Side-chain changes in a minibinder against BCc_301

The target was the nucleoid-associated protein BCc_301 from Buchnera aphidicola subsp. Cinara cedri. All structures and outcomes here were computed rather than measured, so real binding may differ.

Target sequence: MYTKEKINELMEKAQVMKKEMEKIQKDIKMTKIKGESGAGLVTIFMNGNYNCRKTKINDEIWNEKNKILIQDLITSAINNAVNKITELQKKKIILKTPFHNE

Starting design, 72 residues: MEELLRRLERLIERVRRFEPRAVRESLLAGTELGRRIRESGREVTFAEFVRLAEEIAAVLEELERRLRRAAQ

The predicted pose of the binder on its target:
Amino acid sequence: MYTKEKINELMEKAQVMKKEMEKIQKDIKMTKIKGESGAGLVTIFMNGNYNCRKTKINDEIWNEKNKILIQDLITSAINNAVNKITELQKKKIILKTPFHNE
Amino acid sequence: MEELLRRLERLIERVRRFEPRAVRESLLAGTELGRRIRESGREVTFAEFVRLAEEIAAVLEELERRLRRAAQ
């Protein structure tokens, strides 16, 4: 049975939680991550929700004879970025979610 | 009304499970209960986190609407 005091407490707790979860989502979306491969020959710039903002390929490898190398480096840089983002998301959700243990 | 309040309580408890459980898992390590917790536990993905936030917002909005109606 829910008393008026319990309802008010529950709704207040949920509202605080909602605001904090929205803040975490915004923080993740605005975080910028670099995925790299080949010691920086290819760099992929992504945000924390996997949106790719920019790619960069070093001019030193940009020629027609390096097609396979460039493809491999792009794949590696993407995977590097995705792994970093996945760990960042876990960390921010765990560290930022407020709770009382009682 | 009570159904929505129970749903809100369940959603709050699901979010509370995002906190680190390293101490509790270590105390239960090697037990059948510890095994069941590890097998039933799932990493919370960002998509799941967003979904929970949306569900909490929706239940809050419905509860607020019903409370306004009852006050009339």

The binder lay against the target mainly through its first and third helices. On helix 1, L5, L8, I12 and V15 covered a largely nonpolar stretch from target Y2 to M21, with E9 and R16 beside target lysines. On helix 3, F46 and F49 sat around target I24, Q25, I28 and I93, while L60, L63 and L67 gathered at target M11.

1. The first candidate was E9L/L60W. Binder E9 had hydrogen-bonded to target Y2 and formed a salt bridge with K6, while L60 had rested against target M11, A14, Q15 and K18. Predicted binding was far weaker, and the starting design remained the running best. The binder could not be placed reliably; lost polar contacts or the bulky tryptophan could have been responsible.

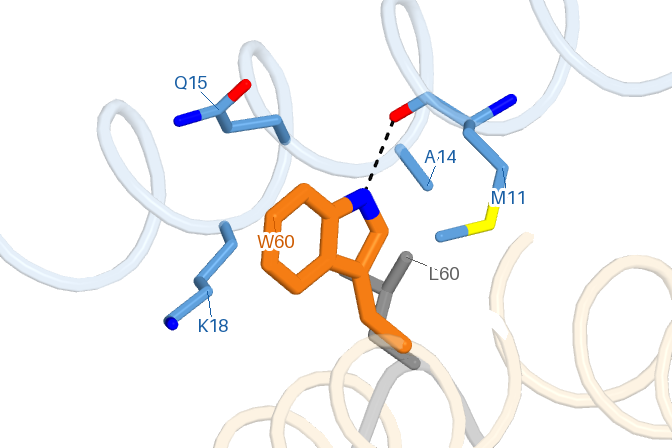
L60W near target M11, A14, Q15 and K18, with the old side chain gray, the new one orange and target residues blue. In every panel, a dashed line is a polar contact in that particular model; the description keeps to bonds found in a majority of the models.

2. Next came R6E/R16E/A47E/F49V. On helix 1, R6 had made a backbone hydrogen bond with target Y2, and R16 had sat near target K13. On helix 3, A47 had no steady partner, while F49 had touched target M21, I24, Q25 and I93. Predicted binding was about the same, and nothing was kept. In a shifted pose, E16 paired with target K13, but V49 reached only M21 and I24, and position 6 lost its hydrogen bond. Gains and losses may have cancelled.

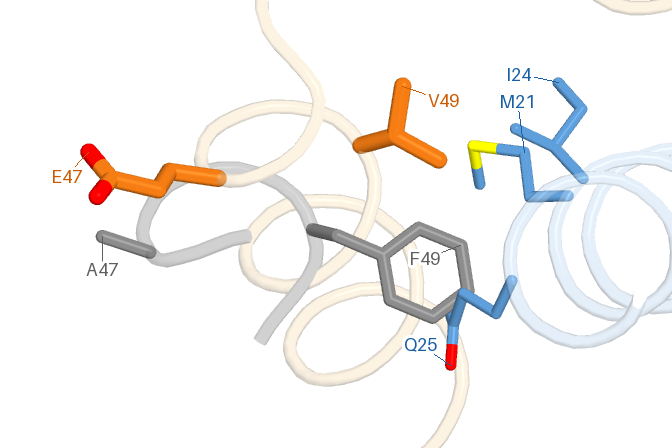
F49V and A47E with target M21, I24 and Q25, the old binder overlaid on the new pose.

3. R16E was then tried alone, replacing an arginine that had touched target F99 and lain close to the positive K13. Predicted binding was slightly stronger, making this the running best. E16 formed a salt bridge with target K13, so the gain probably came from turning repulsion into attraction.

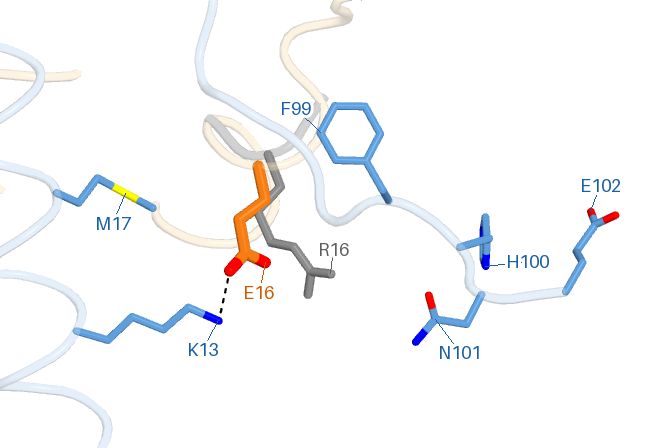
R16E with target K13, M17 and F99 through E102.

4. I12Y/T45L/F46H/A53I spanned both contact helices and a loop. Binder I12 had met target K13, A14 and M17, T45 had grazed I93, F46 had met Q25, I28 and Q89, and A53 had touched M21. Predicted binding fell sharply, and the changes were dropped. No dependable pose emerged. Larger side chains at 12 and 53 may have crowded the interface, but no single change could be blamed.

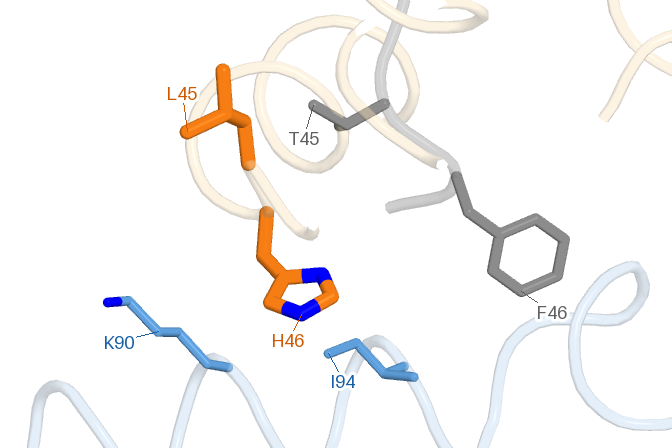
F46H and T45L with target K90 and I94, the old binder overlaid on the new pose.

5. L5E replaced a leucine early in helix 1 that had leaned on target Y2 and I7. The result was far weaker predicted binding, so the leucine stayed. The binder's placement became uncertain, plausibly because a charged carboxylate is costly to strip of water against a nonpolar patch.

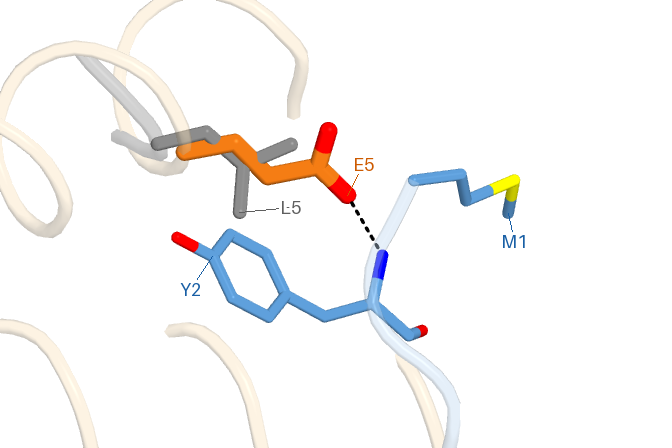
L5E with target M1 and Y2, the old binder overlaid on the new pose.

6. F46L/A53R altered helix 3, where F46 had contacted target Q25, I28 and Q89, and A53 only target M21. Predicted binding hardly moved, and the pair was not adopted. R53 added a salt bridge to target E22 and a hydrogen bond to Q25, which L46 no longer reached. Losses elsewhere, including the bridge from binder E9 to target K6, may have offset these gains.

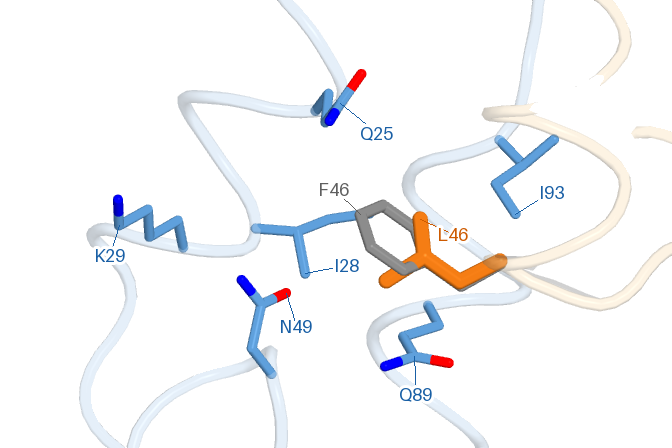
F46L among target Q25, I28, Q89 and I93.

7. In L5M/P20I/E43W/A57N, the outgoing L5 had touched target Y2 and I7, P20 had brushed I94, loop residue E43 had paired with K90, and A57 had met K18. Predicted binding stayed level, leaving the running best in place. M5 also reached target L10 and N57 hydrogen-bonded to K18, while W43 touched K90 without a salt bridge. Methionine seemed an acceptable nonpolar substitute at position 5.

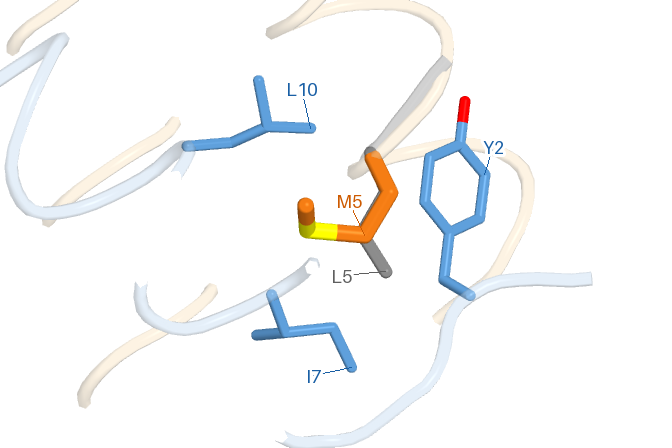
L5M beside target Y2, I7 and L10.

8. F49Y added a hydroxyl to the helix 3 ring nestled among target M21, I24, Q25 and I93. Predicted binding was weaker, and phenylalanine was retained. Y49 kept all those neighbors and added target K96, so its contacts did not explain the decline. The hydroxyl may have suited this mostly nonpolar site poorly, or contacts lost elsewhere, such as binder L8 with target L10, may have mattered.

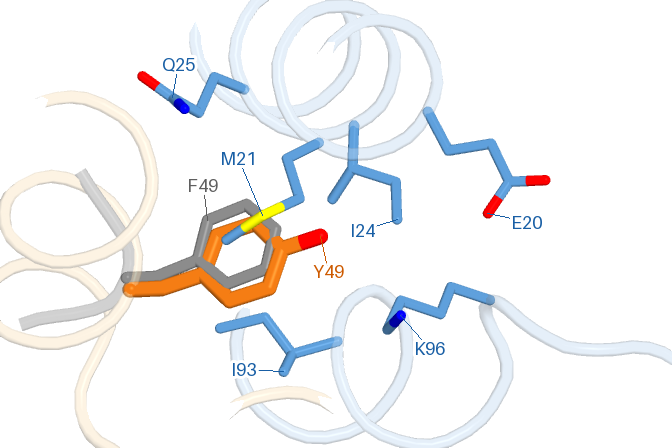
F49Y among target M21, I24, Q25, I93 and K96.

9. E19N/S26E/F46L/A53R combined changes at two helix 1 positions lacking steady contacts with those at F46, beside target Q25, I28 and Q89, and A53, beside target M21. Slightly stronger predicted binding carried all four into the running best. L46 and R53 behaved as in candidate 6, N19 made a backbone-to-backbone hydrogen bond with target I94, and E26 found no partner. Since F46L/A53R alone had been neutral, the helix 1 changes probably tipped the balance.

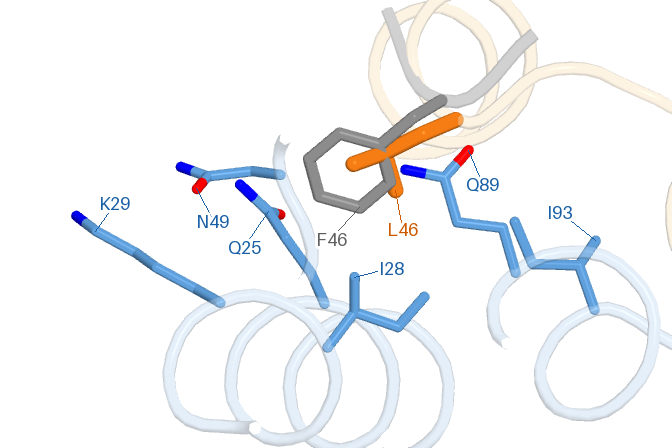
F46L with target Q25, I28, Q89 and I93.

10. E2S/R21E/G41Q/R53A followed. Binder E2 had touched target Y2, R21 had formed a salt bridge with E102, loop residue G41 had skimmed L95 through T97, and R53 had engaged M21, E22 and Q25. Predicted binding became much weaker, and the set was discarded. There was no trustworthy pose to inspect. Removing salt bridges, or a flexible loop glycine, might have contributed.

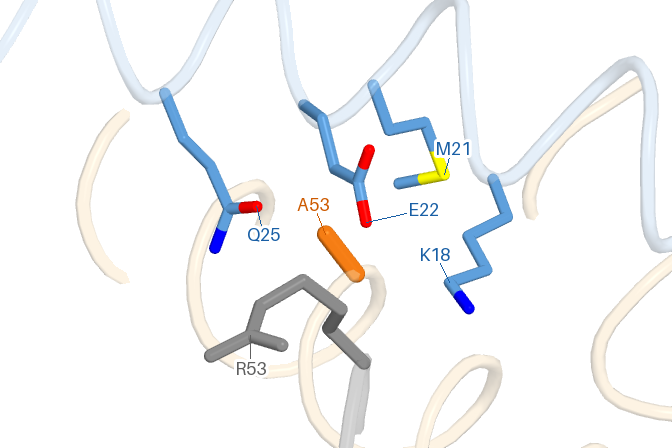
R53A facing target K18, M21, E22 and Q25.

11. P20R/E61A replaced a helix 1 proline that had touched target K96 and a helix 3 glutamate with no steady partner. Predicted binding was far stronger, and this became the running best. Neither new residue held a target contact, although binder N19 now hydrogen-bonded to the backbone of target L95, and E26 reached K91. Proline disrupts helical hydrogen bonding and alanine favors helices, so the benefit may have come through the binder's own shape. Neither change was tested alone.

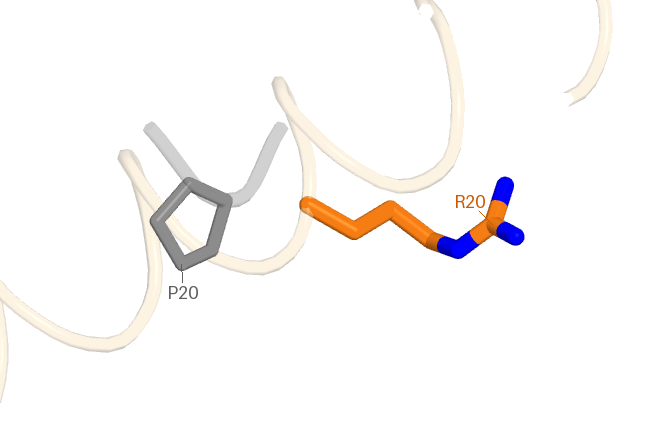
P20R, the old binder overlaid on the new pose, with no target residue near enough to draw.

12. With E2Y/R53Y/L60Y/E64T, the residues replaced were E2 beside target Y2, R53 hydrogen-bonded to target Q25, L60 over target M11, A14, Q15 and K18, and E64 hydrogen-bonded to target Q15. Much weaker predicted binding ruled the candidate out. Y53 bonded to target E22 instead, Y60 lost K18, and T64 lost Q15. Helix 1 also shed contacts, suggesting that the bulky rings disturbed the overall fit.

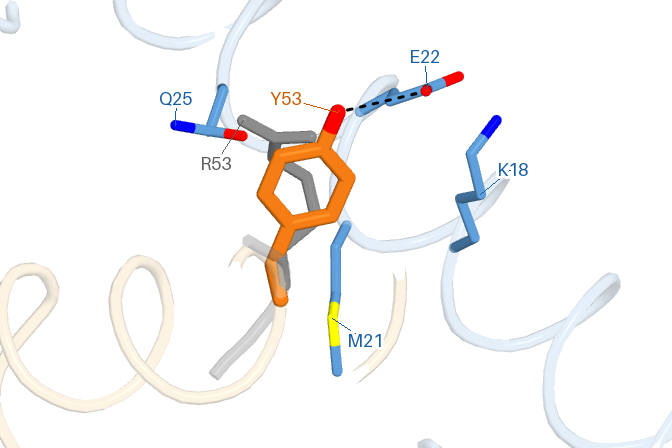
R53Y facing target K18, M21, E22 and Q25.

13. E26S/R53A restored two starting residues. Binder E26 had touched target K91 and I94, and R53 had contacted target M21, E22 and Q25. Predicted binding was essentially unchanged, and the running best stood. S26 only grazed target I94 and A53 kept just M21. The longer side chains thus appeared dispensable here, making R53A a less likely sole cause of the drop in candidate 10.

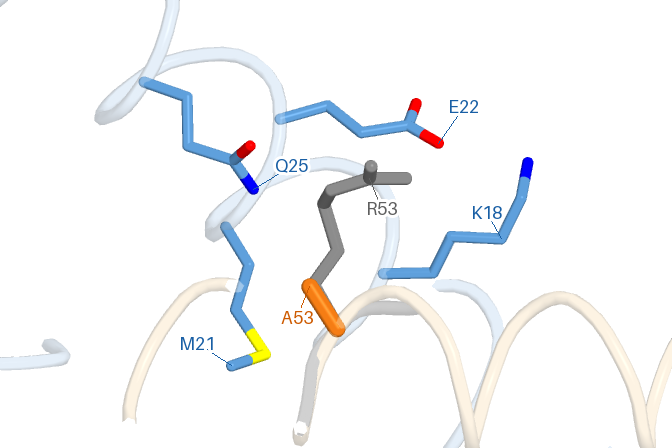
R53A with target K18, M21, E22 and Q25.

14. L63Y/L67I changed two leucines late in helix 3, both lying against target M11. There was no clear difference in predicted binding, and both leucines stayed. Y63 still met target M11, whereas I67 lost steady contact, suggesting a tolerant edge of the interface.

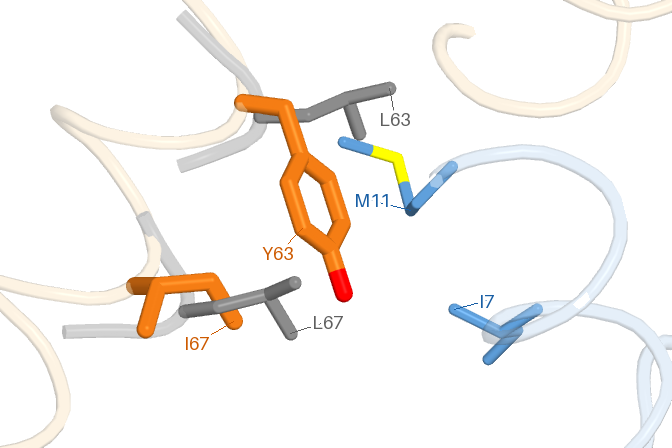
L63Y and L67I near target I7 and M11.

15. I12V/L60W shrank a helix 1 residue touching target L10, K13, A14 and M17, and enlarged a helix 3 residue touching target M11, A14, Q15 and K18. Predicted binding held steady, and neither change was kept. V12 lost target L10, while W60 kept its neighbors and hydrogen-bonded to the backbone of M11. This cast suspicion on E9L in candidate 1, although the smaller valine or intervening changes might have accommodated the tryptophan.

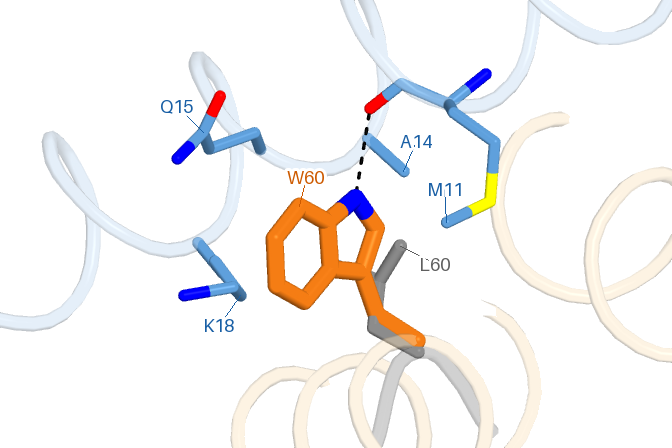
L60W against target M11, A14, Q15 and K18.

The best design overall was candidate 11, carrying R16E/E19N/P20R/S26E/F46L/A53R/E61A. Its interface was confidently modelled, and its predicted binding was far stronger than the starting design's.

Final sequence: MEELLRRLERLIERVERFNRRAVREELLAGTELGRRIRESGREVTLAEFVRLREEIAAVLAELERRLRRAAQ

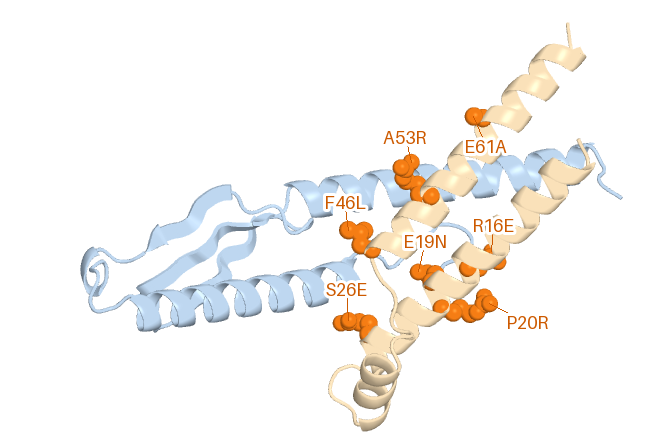
The whole final complex, with the target pale blue, the binder pale orange and side chains that differ from the start as orange spheres.

Against this target, the predictions favored a nonpolar face built from binder L5, L8, I12 and V15 on helix 1 and L46, F49 and L60 on helix 3. Around it, they favored matching polar groups: glutamate at 16 opposite target K13, probably E9 near target Y2, and perhaps N19 beside the target's loop backbone. The largest gain came with arginine replacing proline at 20 together with alanine at 61, neither in steady contact with the target.

In the combinations tried, the predictions tolerated methionine at binder position 5, valine at 12, phenylalanine or leucine at 46, alanine or arginine at 53, and tyrosine at 63. They disfavored a negative charge at 5 and a hydroxyl on the ring at 49 and, less certainly, losing E9 or adding several bulky side chains to the contact face at once.